Design review of a nanobody against a Nocardiopsis response regulator

The target is a response regulator transcription factor from Nocardiopsis, possibly a single domain of it: MQTHPWSPYAGPPLCPEAVEDLTERELQVLLLVASGYSNREISRRMTVTERTVKAHITRIFEKLGVESRVQAALTFVVSRCPACSALVAHDRAAADTAREA

The starting nanobody is: QVQLQESGGGLVQAGGSLRLSCAASGGKISFINKAWFRQAPGKAREFAAGINILGDYTDYEDSVKGRFTISRDNAKNTMYLQMNSLKPEDTAVYYCAATRYLSSAPLSTEGIYEYWGKGTQVTVSS

Here is the predicted structure of the unmutated complex.
């Protein structure tokens, strides 16, 4: 397994490409999550209930294959900054192999 | 192959209104900033209006402020340009443009947009 020199990211592989599977509503929520807003703040800003925000976040985590807000935020930033992807990526060949049956 | 598709152009008399639409087709791409640019005959393409995905920031070229309104419908992944009080100098090919990437540059910056439509003709007769 090859890593980039001095990459500090030691978490599970992220899949920035998965951001393209989000609806525009989900992308708005993810942008606000990555901006550091709480669910309450997101609900006020989007004029929806906190329950609706939580439902979007659950769906976002499922689509991105992540388990935490930090991982979701990193996935978003990397997907919107091509130069950043090398900092958090693992070998793409290894990721493709993991998806095969 | 993702393509942006403009619609709603045409011929209108001065003082009239048109509404342009821009939709993505041919695949999945999630854009975070979108804009309309226009190119009059013999002139450089210029910024008309821009909007971020949140819809809480819009920008307009000075000559269209108060007459044009940019908006979007996230459910339809469609951007609109409502053009009111049209003038003959608004005659141009109107292009929609969009980008996936974060940028610190203003929405008016042509170089930040990675996807462009083919354009729709708007002609305003006096």
């Amino acid at each position: 397994m090859q890593t980039h020199p001095w990459s500090p990211y030691a978490g599970p592989p992220l899949c920035p490409e998965a951001v393209e599977d989000l609806t525009e509503r989900e992308l708005q929520v993810l942008l606000l999550v990555a901006s550091g807003y709480s669910n309450r703040e997101i609900s006020r800003r989007m004029t929806v209930t906190e329950r609706t925000v939580k439902a979007h976040i659950t769906r976002i985590f499922e689509k991105l294959g992540v388990e935490s807000r930090v991982q979701a935020a990193l996935t978003f930033v990397v997907s919107r900054c091509p130069a950043c992807s090398a900092l958090v990526a693992h070998d793409r060949a290894a990721a493709d192999t993991a998806r095969e049956a | 192959q993702v393509q942006l598709q403009e619609s709603g152009g045409g011929l209108v008399q001065a003082g009239g209104s048109l509404r342009l639409s821009c939709a993505a087709s041919g695949g999945k791409i999630s854009f975070i900033n979108k804009a309309w640019f226009r190119q009059a005959p013999g002139k450089a393409r210029e910024f008309a209006a821009g909007i971020n995905i949140l819809g809480d920031y819009t920008d307009y070229e000075d000559s269209v402020k108060g007459r044009f309104t940019i908006s979007r419908d996230n459910a339809k992944n469609t951007m609109y340009l409502q053009m009111n009080s049209l003038k003959p100098e608004d005659t141009a090919v109107y292009y929609c443009a969009a980008t996936r990437y974060l940028s610190s540059a203003p929405l008016s910056t042509e170089g930040i947009y990675e996807y462009w439509g083919k354009g729709t003709q708007v002609t305003v007769s006096s």

Residues are numbered sequentially along each chain, not by an antibody scheme. The structures and every shift in binding described here come from computation, not experiment.

The starting design sits on a mostly helical surface. CDR1 reaches target E20, D21 and R80, CDR2 lies over target L27, Q28, L31 and L32 with a salt bridge to R45, and CDR3 meets target R80 and P82. Framework residue N74 rests on target E24. Each variant is compared with the parent, the best design up to that point, and all swaps are in the binder.

Variant 1 combines N52D, R100S and E114Q. In CDR3, R100 hydrogen-bonds through its backbone to target R80, while N52 and E114 have no lasting contact. The modelled interface deteriorates sharply, and no reliable pose emerges. Serine could make the same backbone bond, so arginine may help shape the loop, though the other swaps could equally be responsible.

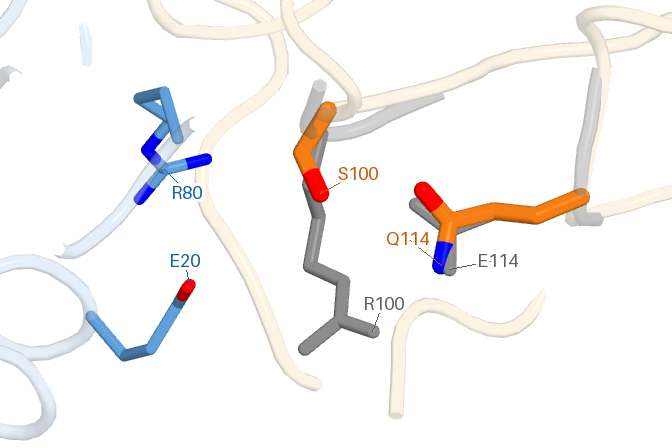
R100S and E114Q laid onto the parent's pose near target E20 and R80, with old side chains gray, new ones orange and target residues blue. These views use one predicted model apiece and draw its polar contacts as dashes; the description keeps to bonds found in a majority of the models.

Variant 2 makes S30V, I53V and L102K. The backbone of S30 bonds to target E20 and R80, I53 lies against target L27 and Q28, and L102 rests on target R80, bonding backbone to backbone. The modelled interface deteriorates, leaving the pose uncertain. Lysine beside R80 could be repelled, while the valines remove a hydroxyl and shorten a nonpolar contact.

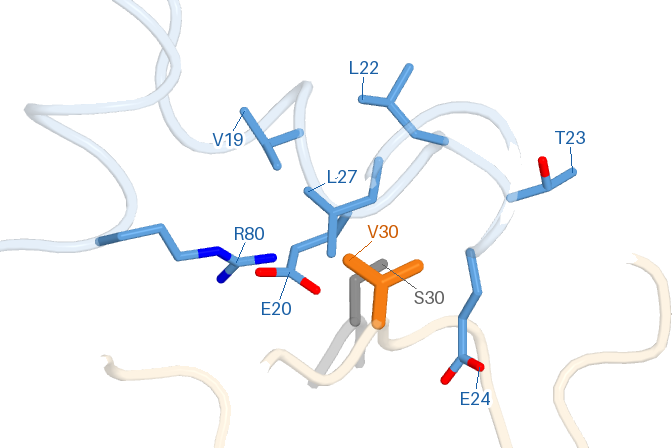
S30V near target E20, L22, E24 and R80.

Variant 3 tries F31Q, R100K and Y101M. F31 grazes target L27, R100 bonds to target R80, and Y101 lies against R80 and P82. A large deterioration follows in the modelled interface, with no dependable placement. Keeping the charge at 100 is not enough here, perhaps because methionine lacks the flat ring that suits arginine and proline surfaces.

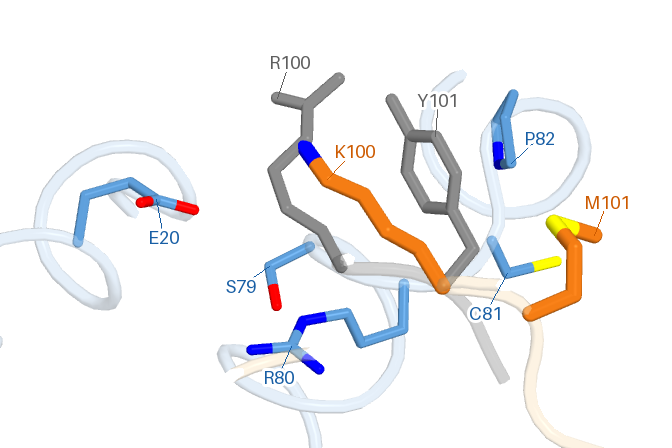
Y101M and R100K near target S79, R80 and P82.

Variant 4 pairs L54I with R100G. L54 in CDR2 covers target Q28, L31 and L32, and R100 makes its backbone bond to target R80. The modelled interface deteriorates markedly, and the binder finds no settled position. Glycine may loosen CDR3, and isoleucine branches closer to the backbone than leucine, which could strain CDR2.

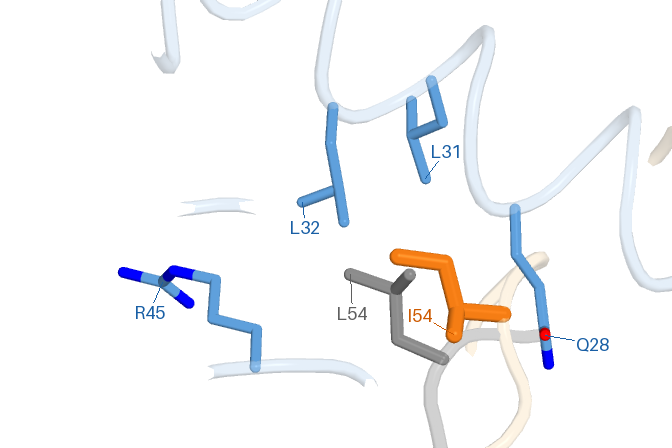
L54I near target Q28, L31 and L32.

Variant 5 carries S30G and D56T. The backbone of S30 bonds to target E20 and R80, and D56 forms the salt bridge with target R45. Here the modelled interface deteriorates and the pose is unresolved. Threonine cannot supply the charge, and glycine may make CDR1 too mobile, but the effects cannot be separated.

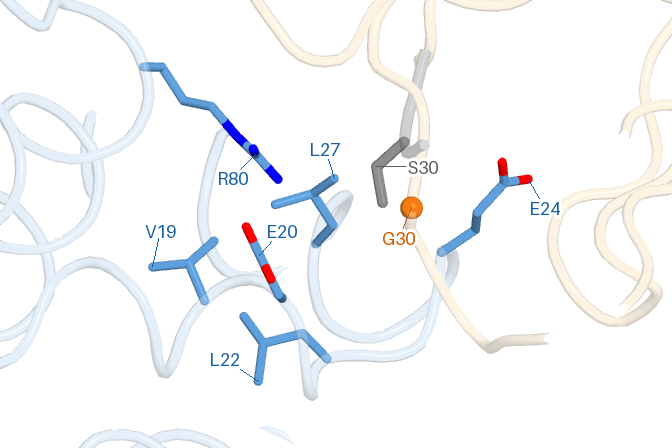
S30G near target E20, L22, E24 and R80.

Variant 6 introduces F31W and K34R in CDR1. F31 only brushes target L27, and K34 has no consistent partner. The modelled interface deteriorates. Tryptophan still only brushes L27 and arginine finds no partner, so the contacts do not explain the loss.

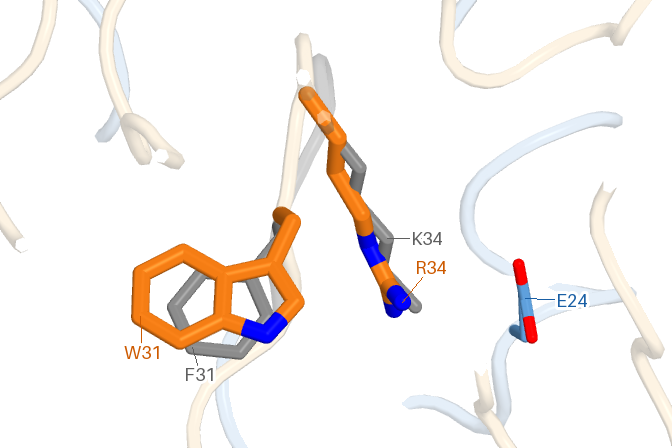
F31W and K34R near target E24.

Variant 7 joins F31S to Y101F. F31 is at the edge of target L27, and Y101 sits on target R80 and P82. The modelled interface deteriorates steeply, without a credible pose. Since phenylalanine keeps the ring at 101, either the tyrosine hydroxyl matters or F31's bulk supports its own loop.

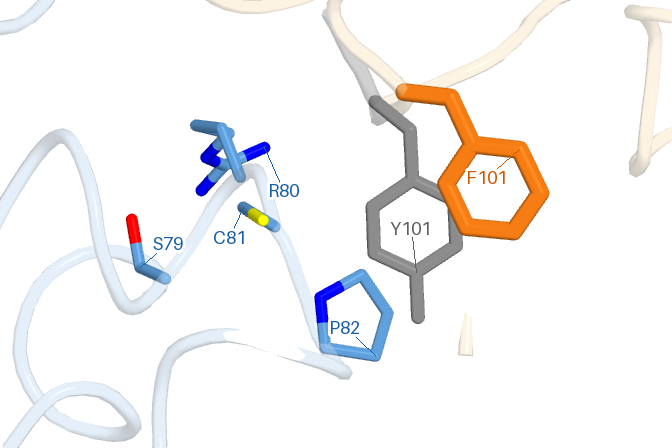
Y101F laid onto the parent's pose near target R80, C81 and P82.

Variant 8 alters CDR2 with I53Y and D56S. I53 contacts target L27 and Q28, with a backbone bond to Q28, and D56 pairs with target R45. The result is a large deterioration of the modelled interface and no clear docking position. Tyrosine may be too bulky against this helix, and serine gives up the charge pair.

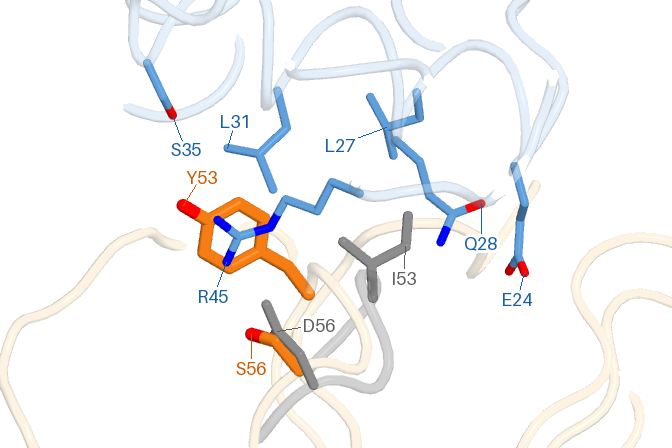
I53Y and D56S laid onto the parent's pose near target L27, Q28 and R45.

Variant 9 brings together F31Y, R100Y and L102T. F31 skims target L27, while R100 and L102 both bond to target R80 through their backbones. The modelled interface deteriorates greatly, and the placement is unreliable. Changing both side chains may shift the stretch of CDR3 that presents those bonds.

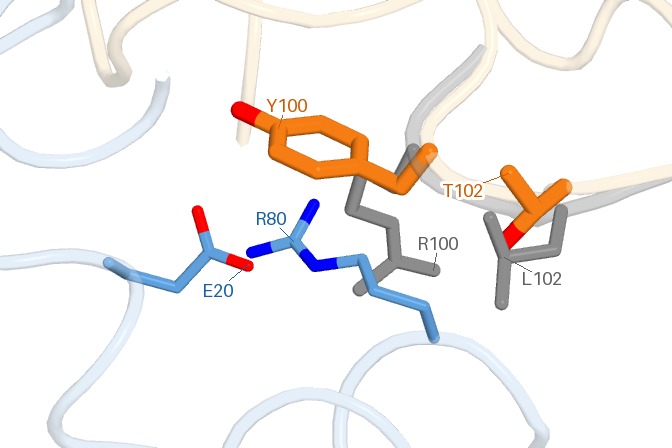
L102T and R100Y laid onto the parent's pose near target E20 and R80.

Variant 10 makes K28Y, F31L and Y101E. K28 in CDR1 forms a salt bridge with target D21, F31 lightly meets target L27, and Y101 covers target R80 and P82. With these swaps the modelled interface deteriorates sharply and no pose is convincing. Glutamate might pair with R80, but that apparently cannot offset losing both the ring and the lysine's charge.

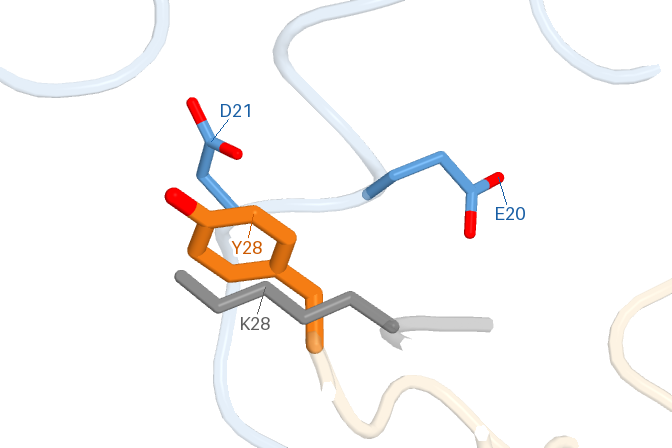
K28Y near target E20 and D21.

Variant 11 tests K28R, D56N and Y101L. K28 and D56 form salt bridges with target D21 and R45 respectively, and Y101 rests on target R80 and P82. The modelled interface deteriorates, with the pose left in doubt. Arginine preserves its position's charge, so the neutral asparagine or the missing ring may be the cause, although neither is isolated.

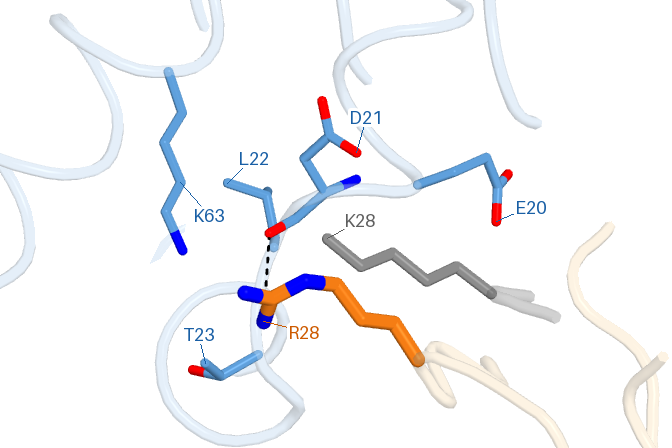
K28R near target E20, D21 and K63.

Variant 12 combines I29P, L54G and E114D. I29 grazes target E20, L54 covers target Q28, L31 and L32, and E114 has no stable contact. The modelled interface improves greatly, and this becomes the parent. P29 brushes target E20 and E24, G54 only skims Q28, and D114 stays unengaged. The wider changes are more telling: binder S30 now bonds to the backbone of target L22 and lies against E24, and the backbone of binder F31 bonds to E24. The S30 bond to E20, the I53 bond to Q28 and the D56 salt bridge disappear. Proline may stiffen CDR1 while glycine lets CDR2 give way, but the credit belongs to the set.

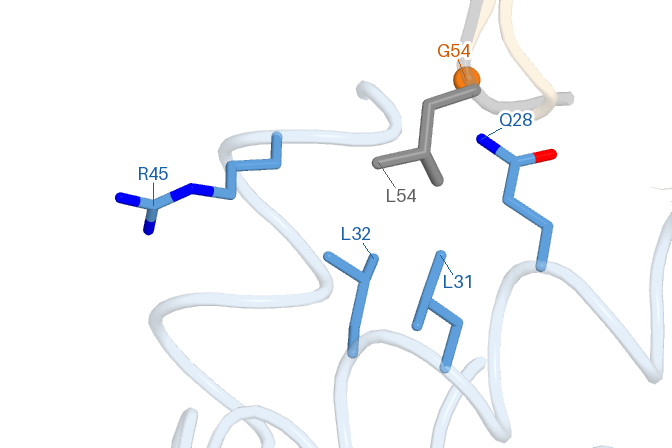
L54G near target Q28, L31, L32 and R45.

Variant 13 applies F31A, I53L and L102Q to the new parent. F31 has its backbone bond to target E24, I53 lies on target L27 and Q28, and L102 now meets target F76 as well as R80. The modelled interface deteriorates. A31 keeps the bond and L53 also reaches target L31, but Q102 only grazes target L31 and R80, and binder S30 no longer rests on E24. Polar glutamine is plausibly a poor replacement for leucine beside F76.

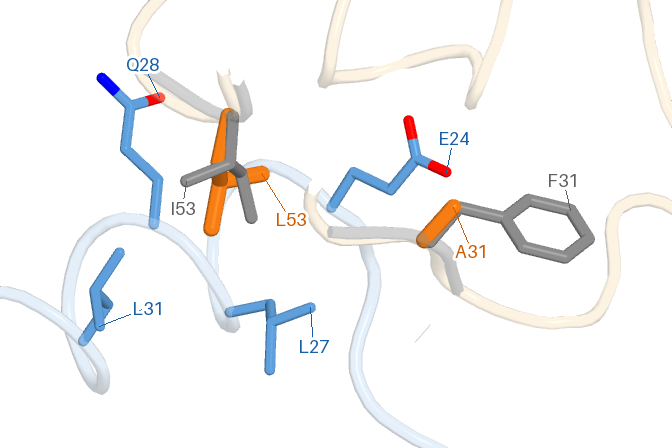
I53L and F31A near target E24, L27, Q28 and L31.

Variant 14 makes P29I, N33H and D114Q. P29 lightly touches target E20 and E24, and the other two have no regular partner. A large deterioration appears in the modelled interface. I29 brushes only E24, H33 and Q114 stay unengaged, and binder R100 comes close to the like charge of target R80. This fits a structural role for proline without proving one.

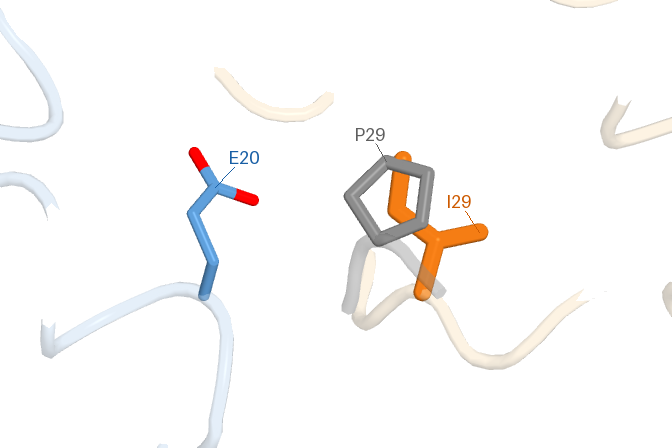
P29I near target E20.

Variant 15 pairs I32L with Y57R. In the parent, I32 in CDR1 sits against target L27 and F76, while Y57 in CDR2 has no lasting contact. The modelled interface improves, and both swaps pass into the next parent. Binder L32 keeps the same partners and R57 finds none, so the contacts leave the gain unexplained. Leucine's shape may fit this nonpolar patch better.

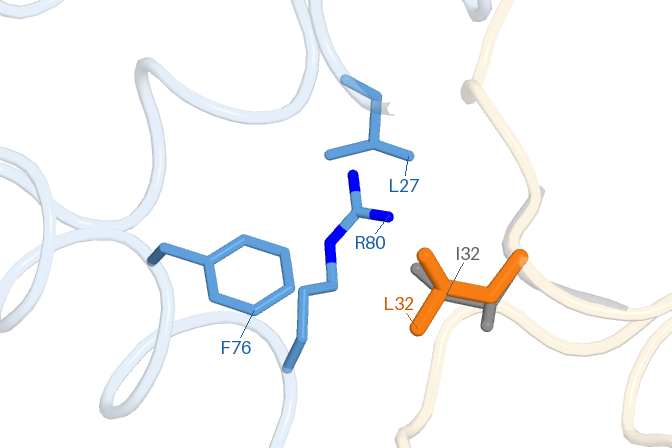
I32L near target L27, F76 and R80.

Variant 16 tries S30R and Y101K. S30 bonds to target L22 and R80 and rests on E24, and Y101 lies over target R80 and P82. The modelled interface deteriorates severely, with no trustworthy pose. Arginine probably crowds the serine's site, and both swaps put positive charge near R80.

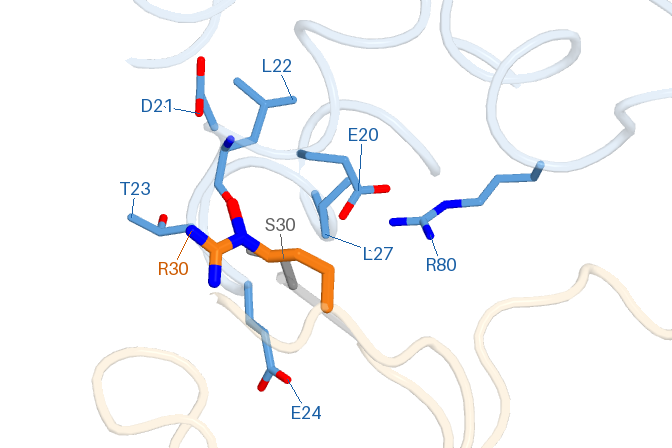
S30R near target L22, E24 and R80.

Variant 17 carries S30G and L32V. S30 links target L22, E24 and R80, and binder L32 contacts target L27 and F76. The modelled interface deteriorates by a wide margin. G30 makes only glancing contacts, V32 loses F76 and just brushes L27 and R80, and binder L102 loses its bond and packing with R80. Smaller CDR1 side chains seem to unseat CDR3 as well.

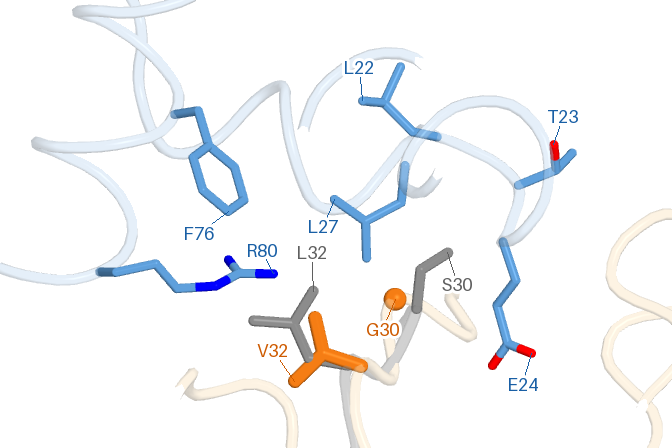
S30G and L32V near target L22, E24, L27, F76 and R80.

Variant 18 makes F31R and L102Y. The backbone of F31 bonds to target E24, while L102 sits on target F76 and R80 and bonds to the latter's backbone. The modelled interface deteriorates strongly, and the pose cannot be established. Tyrosine may overfill the leucine's space, or arginine may disturb CDR1 despite the acidic target residue nearby.

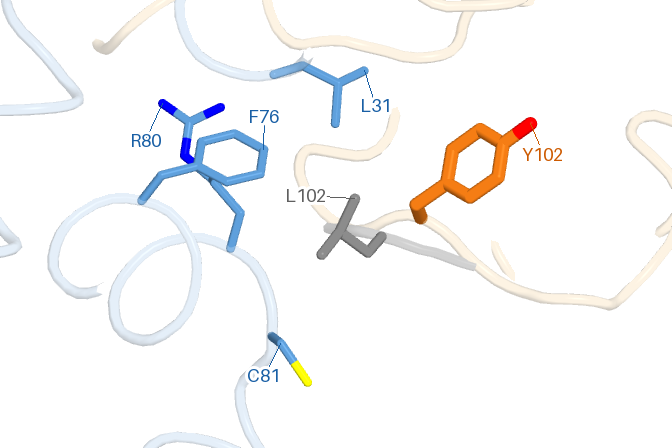
L102Y laid onto the parent's pose near target L31, F76 and R80.

The best design is variant 15, carrying I29P, I32L, L54G, Y57R and E114D. Its modelled interface is much improved over the start, though predicted with only moderate confidence. Its sequence is: QVQLQESGGGLVQAGGSLRLSCAASGGKPSFLNKAWFRQAPGKAREFAAGINIGGDRTDYEDSVKGRFTISRDNAKNTMYLQMNSLKPEDTAVYYCAATRYLSSAPLSTEGIYDYWGKGTQVTVSS

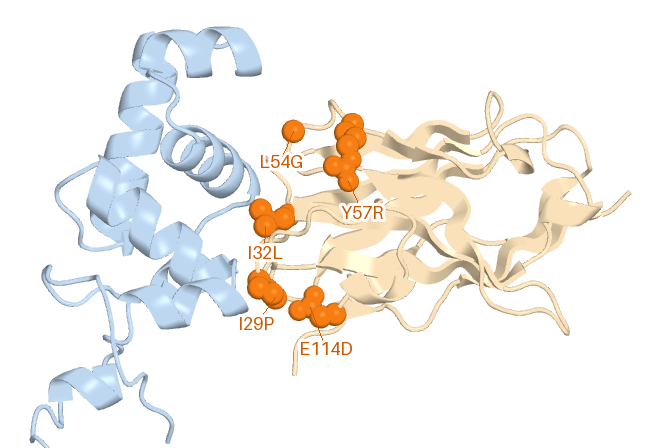
The final complex, with the target pale blue, the binder pale orange and side chains that differ from the start as orange spheres.

The predictions favor a binder organized around target E24 and R80. In the final model, E24 forms salt bridges with binder K34 and framework R72, bonds to the backbone of F31, and meets framework N74 and N77. N74 also bonds to target R25 and Q28, and binder K28 pairs with target D21. This acidic side suits positive and hydrogen-bonding side chains, with a small serine at binder position 30 reaching the backbone of target L22.

Target R80 takes backbone bonds from binder S30, R100 and L102, while the ring of binder Y101 covers it and P82. The neighboring surface of target L27 and F76 appears to suit medium aliphatic side chains: leucine at binder positions 32 and 102, and isoleucine at 53. Binder P29 and G54 are worth keeping together, and the salt bridge to target R45 appears dispensable.

The predictions argue against shrinking binder positions 30 and 32 together, adding positive charge beside target R80, or placing bulky rings at binder positions 53 and 102. Every variant replacing binder F31, R100 or Y101 also fares worse. Because all swaps come in groups, these preferences remain inferences about individual positions.